# Side-chain preferences of an antibody Fv against a Dehalococcoidia restriction endonuclease domain-containing protein

Target sequence: MPVKELRDQRHTGTVAEIAQSRFPYPSEDHPELETLLNDPEPSMSVGEWEGEPLYPDIVVVRRPGQWLEFMAQVETADTMTDEQAEKKWLPFSKMGELLLYVPAGQVQQAKRLCRKHGINYKGIRTWRYRPVWGLTIAEA

Starting Fv: VH: EVTLKESGPALVKPTQTLTLTCTFSGFSLSSEDFGAGWIRQPPGKALEWLANIDYNDDTDYNPSLKNRLTISKDTSKNQVVLTMTNMDPVDTATYYCARITPPLKMVWGQGTMVTVSS VL: DIQMTQSPSSLSASVGDRVTITCLASEDIHKKLAWYQQKPGKAPKLLIYAATSLESGVPSRFSGSGSGTDYTLTISSLQPEDFATYYCQQTDILDWTFGGGTKVEIK

Predicted structure:
């Protein structure tokens, strides 16, 4: 399997796992919320930017309707770039509250990119897989 | 039966480095389900998580203390070691080691009191 | 980090009383919450993990409930050995933060 396909599968798996761990909506406490995923395939646009629809990895909406509550974007080490921040994070942040989930050790890079591109984020968290505990999420 | 015992100095002077050792009995640190951590409690105050380590030597640290902490393990001695630099009187506390098992259950050692004063 | 607000900070109760202690998390912790009992001079002892699961060897008068941000420890009929300080801890997001504690005293 080519290296790119392995990275894409890891990204898709991580998005699903973060959604299950942090945003398992609807839930008993939040029957009014719904979590929608845009990886591996787009399903829910949060708006348009320069004529193109925007698909954050994780979208949380309020029912009835589908009113945007917040978005979460999951990055891997190879996507922590100026292009990703300019083409994805900035437009997403203009549509609503954006949470960034970045690999462990990438917090300062995420903050640098947000400052450079004028991105207002709701929060930054890190992710990594640990042998005993699986997916581990930490506050930035 | 797994047991944990903390050992180290009871008294440390300000600016010195604290080294604490947690010795495990009845369990191998080579086990793939191994996890351990350190927690402290100042006298009369709340508990504070410090650091953890797992089988694969992956570590996490309390971000407010990360520049001062190092956690490691010595598998041959069945020991987990915590090092904390630049000690200050506010670091006076009982220090506990704990075994961490899924789903993040903590089983604690007896603790060791460390006083930081001149 | 996730703030854990524990209440009350202390309470007085008699043997046989039903005691309820609450923890509020600053955000959803998805039932990744533990309860500990600590007696003076002793290490904390795990009572409840995963919000509702009773640790082996813990008396059934202890129970945990809650979800989302609101969690409760209940002691259905307080016994003399239950006078202690109780702590909650979230285990969802590192740092695994603790509540401030609830001291349960003899009335």
């Amino acid at each position: 399997m080519p290296v790119k396909e392995l990275r894409d599968q890891r990204h898709t798996g991580t998005v699903a796992e973060i959604a299950q761990s942090r945003f398992p909506y609807p839930s008993e406490d939040h029957p009014e919320l719904e979590t929608l995923l845009n990886d591996p395939e787009p399903s829910m646009s949060v708006g348009e930017w320069e004529g193109e629809p925007l698909y954050p990895d994780i979208v949380v909406v309020r029912r009835p309707g589908q009113w945007l509550e917040f978005m979460a974007q999951v990055e891997t080490a190879d996507t922590m770039t100026d292009e990703q921040a300019e083409k994805k994070w900035l437009p997403f942040s203009k549509m609503g509250e954006l949470l960034l989930y970045v690999p462990a050790g990438q917090v300062q890079q995420a903050k640098r990119l947000c400052r450079k591109h004028g991105i207002n984020y709701k929060g930054i968290r890190t992710w990594r897989y640990r042998p005993v505990w699986g997916l581990t999420i930490a506050e930035a | 039966e797994v047991t944990l015992k903390e050992s180290g100095p009871a008294l440390v002077k300000p600016t010195q480095t604290l080294t604490l050792t947690c010795t495990f009995s009845g369990f191998s640190l080579s086990s793939e389900d191994f996890g351990a951590g350190w927690i402290r409690q100042p006298p009369g105050k709340a508990l504070e998580w410090l650091a953890n380590i797992d089988y694969n030597d992956d570590t996490d640290y309390n971000p407010s203390l990360k520049n001062r902490l190092t956690i490691s393990k010595d598998t041959s001695k069945n020991q987990v070691v915590l090092t904390m630099t630049n000690m200050d009187p506010v670091d006076t506390a009982t220090y506990y080691c704990a075994r961490i098992t899924p789903p993040l259950k903590m089983v604690w050692g007896q603790g060791t009191m460390v006083t930081v004063s001149s | 980090d996730i703030q854990m607000t524990q209440s009350p900070s202390s309470l007085s109760a008699s043997v046989g009383d039903r005691v309820t202690i609450t923890c509020l998390a600053s955000e959803d912790i998805h039932k990744k919450l533990a309860w500990y009992q600590q007696k003076p001079g002793k290490a904390p002892k795990l009572l409840i993990y995963a919000a509702t699961s009773l640790e082996s060897g813990v008396p059934s008068r202890f129970s945990g409930s809650g979800s989302g941000t609101d969690y409760t420890l209940t002691i259905s009929s307080l016994q003399p050995e239950d006078f202690a300080t109780y702590y909650c801890q979230q285990t969802d997001i590192l740092d695994w933060t603790f509540g401030g504690g609830t001291k349960v005293e003899i009335k």

The target is a restriction endonuclease domain-containing protein from a Dehalococcoidia bacterium, possibly a single domain of it. The antibody's heavy chain (HC) meets Arg128, Arg130, Val132 and Trp133. The light chain (LC) covers the strand from Thr136 to Glu139, nearby Arg125, the helical residues Ser21 and Arg22, and the loop that follows them.

Binder residues carry an HC or LC prefix, and unprefixed residues belong to the target. Numbering runs sequentially along each chain. All structures and effects on binding are computational judgements drawn from a predicted interface, not measurements. Each step applies an edit to the baseline, the best design up to that point.

## 1. LC L94G

With LC L94G, the modelled interaction gets much weaker. In CDR-L3, LC Leu94 rests against Thr136 and Ala138 while its backbone hydrogen-bonds to the backbones of Ile137 and Glu139. The glycine variant cannot be placed reliably on the target. Glycine could in principle form the same bonds, so the loss probably reflects missing side-chain packing or a more flexible loop.

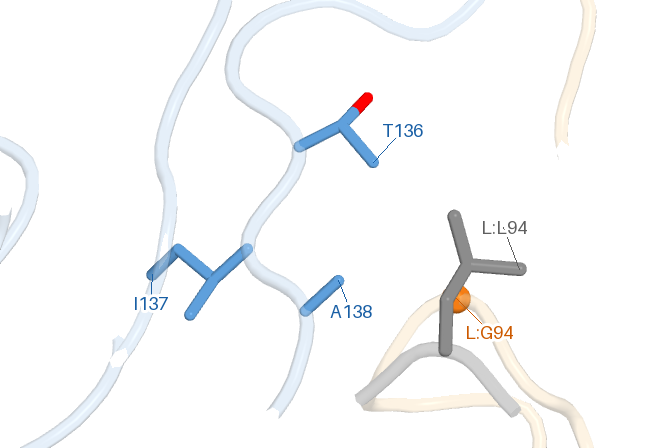
LC L94G beside Thr136, Ile137 and Ala138, with the old side chain in gray, the new one in orange and target residues in blue. Here and below, any dashes link polar atoms that lie close in one sampled model; the discussion ignores those that don't recur across predictions.

## 2. HC D54F

HC D54F strengthens the modelled interaction and enters the baseline. The CDR-H2 aspartate forms a salt bridge with Arg130 and touches Trp133, whereas phenylalanine lies against both. An aromatic ring plausibly suits their flat guanidinium and indole groups.

Changes nearby may also contribute. HC Glu32 gains a backbone hydrogen bond to Trp133, and HC Pro102 comes into contact with the same residue. Meanwhile HC Asn52 releases Arg130 and Trp133, and HC Asn56 leaves Pro131.

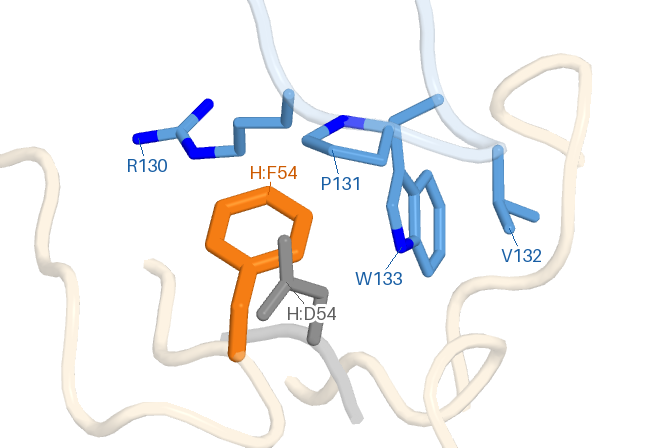
HC D54F with Arg130, Pro131, Val132 and Trp133.

## 3. LC H30L

The modelled interaction is essentially unchanged by LC H30L, so the baseline keeps histidine. In CDR-L1, LC His30 hydrogen-bonds to Arg22 and sits against Arg22 and Pro24. Leucine gives up that bond but retains the packing and extends it to Ser21, suggesting that a nonpolar group of similar size can compensate.

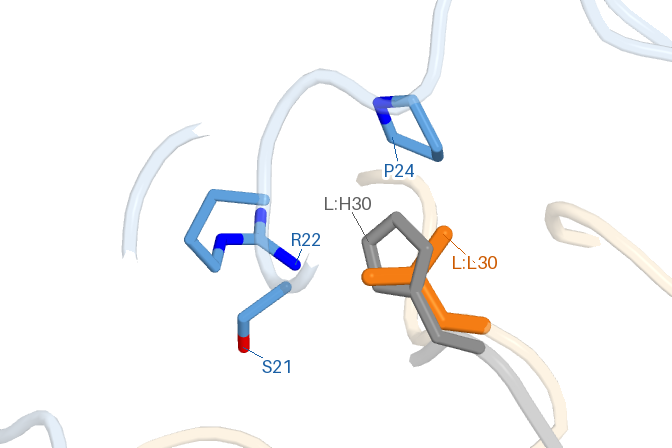
LC H30L next to Ser21, Arg22 and Pro24.

## 4. HC I100R

HC I100R greatly weakens the modelled interaction. HC Ile100, in CDR-H3, makes nonpolar contact with Trp133, and with arginine there the prediction settles on no dependable arrangement. A long, charged side chain is probably hard to accommodate beside the indole ring, on a surface that already carries Arg128 and Arg130.

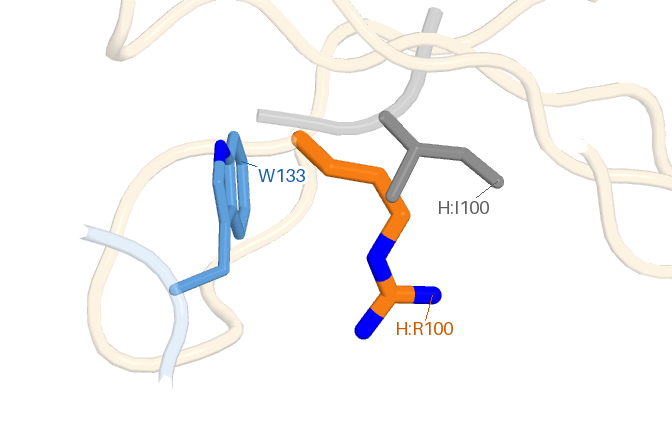
HC I100R beside Trp133.

## 5. LC L94K

Under LC L94K the modelled interaction becomes far weaker, and leucine stays. The complex is too uncertain to show what becomes of the contacts with Thr136 through Glu139. Since lysine fares as poorly as glycine, this position appears to need nonpolar bulk, and simply having a sizeable side chain is not enough.

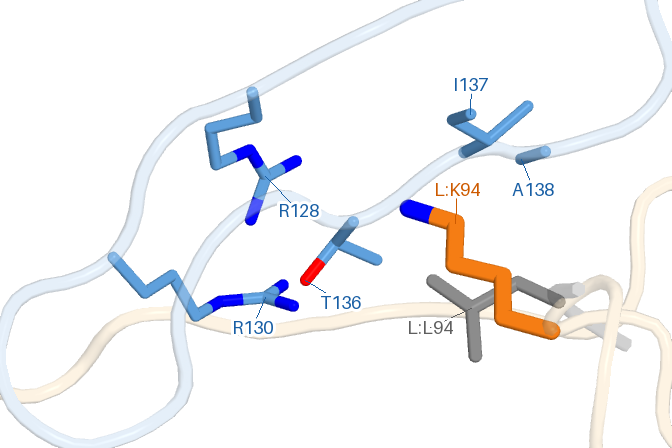
LC L94K among Arg128, Arg130, Thr136, Ile137 and Ala138.

## 6. HC E32S

HC E32S leaves the modelled interaction about where it is and is not adopted. HC Glu32, in CDR-H1, touches Val132 and hydrogen-bonds to Trp133 through its own backbone. Serine keeps the bond and loses the Val132 contact, which therefore seems to contribute little.

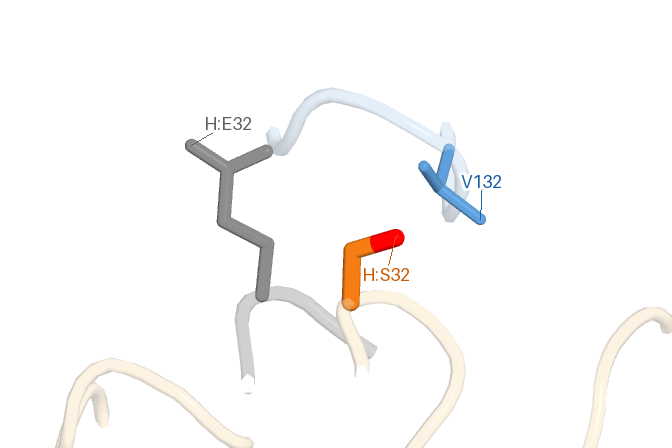
HC E32S near Val132.

## 7. HC I100L

With HC I100L the modelled interaction holds steady, and the baseline retains isoleucine. Leucine lies against Trp133 as its isomer does. The indole ring apparently accepts an aliphatic partner wherever that side chain branches.

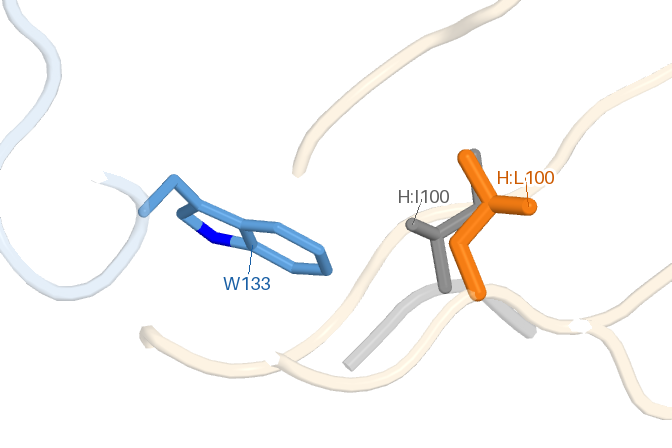
HC I100L alongside Trp133.

## 8. LC H30Y

LC H30Y makes the modelled interaction weaker and is set aside. Tyrosine preserves the packing against Arg22 and Pro24 and hydrogen-bonds to Tyr25 and the Arg22 backbone, but lacks histidine's bond to the Arg22 side chain. Leucine lacks that bond too, at no cost, so the larger ring is a likelier cause, although the contacts do not establish this.

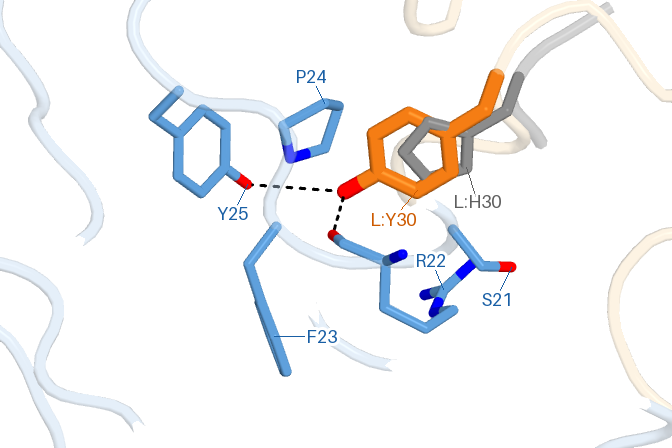
LC H30Y with the target segment from Ser21 to Tyr25.

## 9. LC D95P

The modelled interaction gets stronger with LC D95P, which joins HC D54F in the baseline. LC Asp95 has no persistent contact with the target, and proline only grazes Glu139, so direct packing explains little. Proline may stiffen CDR-L3 next to the backbone pairing of LC Leu94. Removing a negative charge near Glu139 could also help.

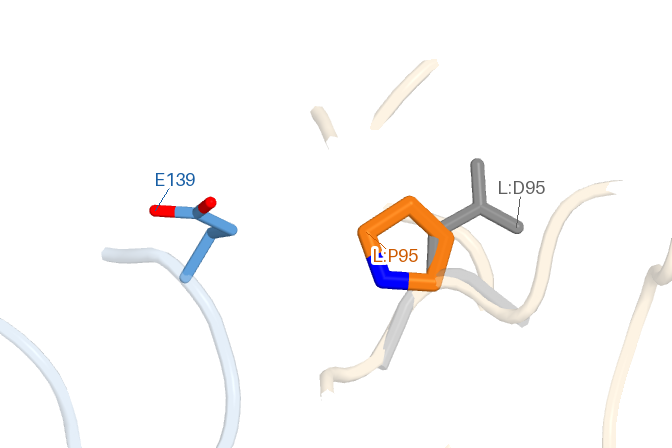
LC D95P near Glu139.

## 10. HC D33E

HC D33E makes no appreciable difference to the modelled interaction, and aspartate remains. At this CDR-H1 position either acid only brushes Val132 and Trp133. The extra methylene group preserves the charge and reaches no new partner.

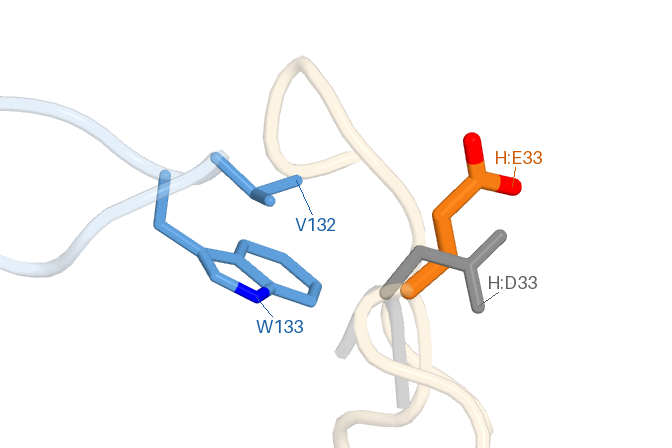
HC D33E beside Val132 and Trp133.

## 11. HC E32S

Applied to the baseline that now carries LC D95P, HC E32S again leaves the modelled interaction level and is not kept. Here glutamate and serine each make only the backbone hydrogen bond to Trp133. A contact made through the main chain would be expected to tolerate such an exchange.

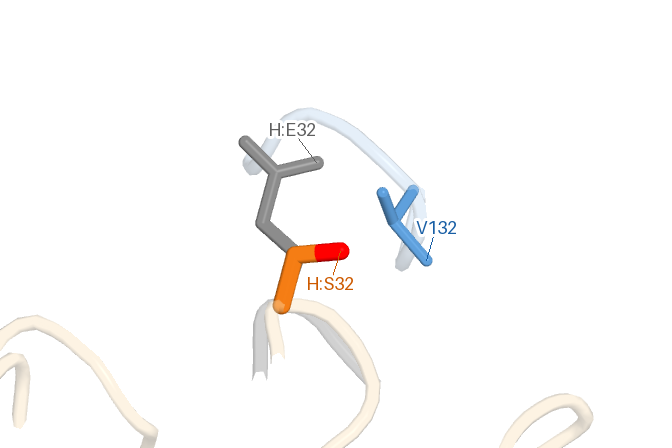
HC E32S shown with Val132.

## 12. HC I100V

The modelled interaction is about as strong with HC I100V as without it, so the baseline stands. Valine is smaller than isoleucine by one carbon but still reaches Trp133. Together with the leucine and arginine variants, this suggests that nonpolar character matters more here than exact shape.

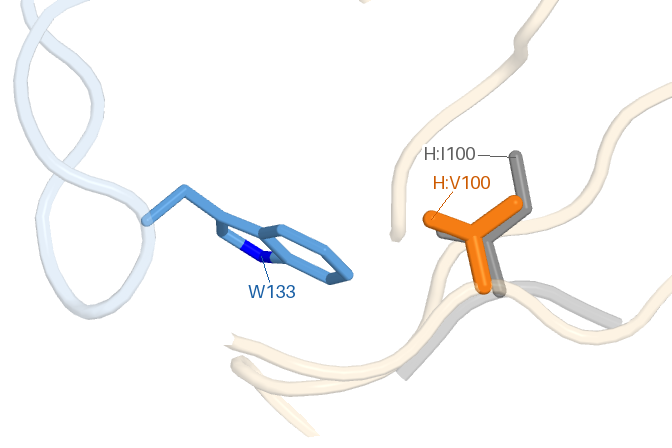
HC I100V next to Trp133.

## 13. LC D92Y

LC D92Y weakens the modelled interaction sharply. LC Asp92, in CDR-L3, forms a salt bridge with Arg22, which tyrosine replaces with packing and backbone-mediated hydrogen bonds. LC Glu27 also loses its salt bridge to Arg22, and LC His30 its hydrogen bonds to Arg22 and the Ser21 backbone.

New contacts appear, with LC His30 against Tyr25 and LC Lys31 paired with Glu28, but LC Asp28 also comes close to the like-charged Asp29. The likeliest reading is that the gains cannot offset a disrupted polar network around Arg22.

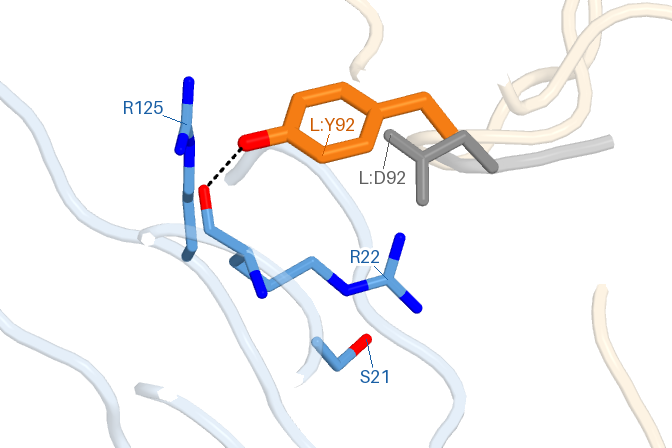
LC D92Y with Ser21, Arg22 and Arg125.

## 14. HC D33L

A much weaker modelled interaction follows HC D33L, and the edit is dropped. HC Asp33 only skims Val132 and Trp133, yet the leucine variant yields no trustworthy binding geometry. Target contacts do not explain this. Because glutamate is tolerated, an acidic or polar group may help maintain the shape of the binder's own loops.

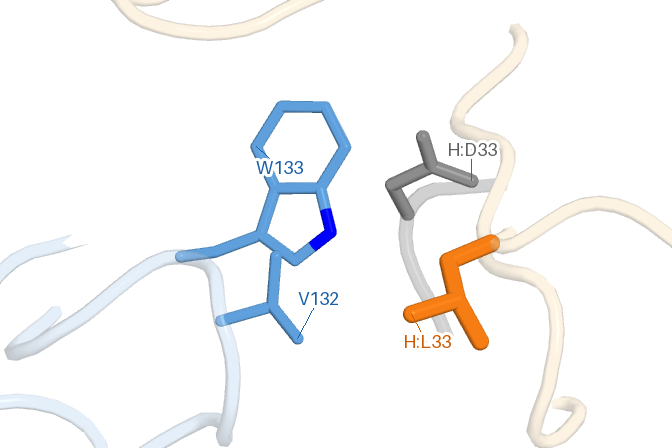
HC D33L near Val132 and Trp133.

## 15. HC P103T

HC P103T gives a stronger modelled interaction and is carried into the baseline. Neither proline nor threonine is in lasting contact with the target, so the effect is presumably indirect. Relaxing the CDR-H3 backbone may let the flanking HC Pro102 and HC Leu104 sit more comfortably against Trp133.

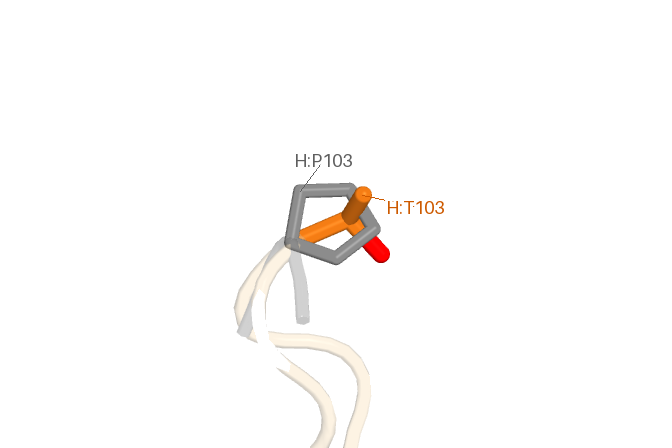
HC P103T, with no target residue close enough to be drawn.

## 16. HC F34D

HC F34D has little effect on the modelled interaction, and phenylalanine is retained. Both side chains make only marginal contact with Trp133 from CDR-H1. Tolerance of so large a chemical change suggests that this side chain adds little to the interface.

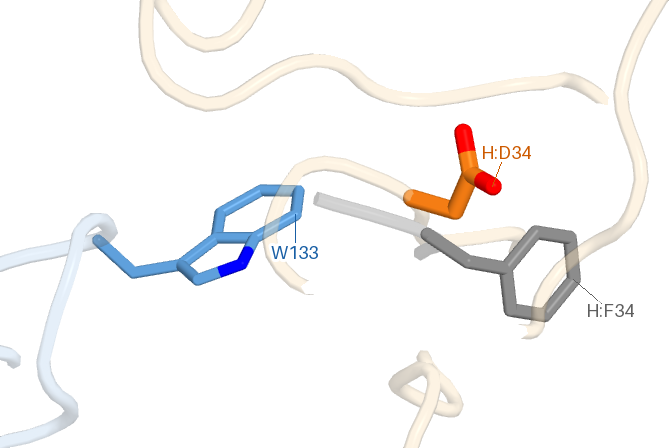
HC F34D beside Trp133.

## The resulting design and what the target favors

The best design combines HC D54F + HC P103T + LC D95P. Its modelled interaction is much stronger than that of the starting Fv, and its interface is predicted with confidence.

Final Fv: VH: EVTLKESGPALVKPTQTLTLTCTFSGFSLSSEDFGAGWIRQPPGKALEWLANIFYNDDTDYNPSLKNRLTISKDTSKNQVVLTMTNMDPVDTATYYCARITPTLKMVWGQGTMVTVSS VL: DIQMTQSPSSLSASVGDRVTITCLASEDIHKKLAWYQQKPGKAPKLLIYAATSLESGVPSRFSGSGSGTDYTLTISSLQPEDFATYYCQQTDILPWTFGGGTKVEIK

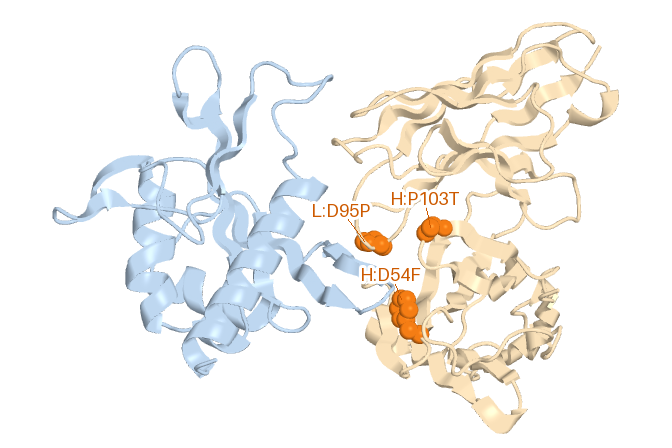
The final complex, with the target in pale blue, the binder in pale orange and side chains that differ from the start as orange spheres.

On the heavy chain, the predictions favor a nonpolar enclosure for Trp133. It consists of an aromatic ring at HC 54, which also covers Arg130, an aliphatic residue at HC 100 (isoleucine, leucine or valine), and HC Pro102 and HC Leu104. Beside this patch, HC Asp58 and HC Asp60 form salt bridges with Arg128 and Arg130 in the final model. Of these positions only HC 54 and HC 100 are varied, so the roles of the others rest on contacts alone.

On the light chain, they favor aspartate at LC 92 opposite Arg22, leucine at LC 94 along the strand from Thr136 to Glu139, and a medium-sized residue such as histidine or leucine at LC 30. The unvaried LC Glu27 and LC Ile93 add charge pairing and packing, respectively, at Arg22 and Arg125. Proline at LC 95 and threonine at HC 103 are also preferred, possibly for their effects on loop shape, while HC 32 and HC 34 tolerate the replacements tried.

The predictions disfavor arginine at HC 100, glycine or lysine at LC 94, tyrosine at LC 92 and, less severely, tyrosine at LC 30. They also disfavor exchanging the acid at HC 33 for leucine, which shows that a residue with little target contact is not necessarily free to change.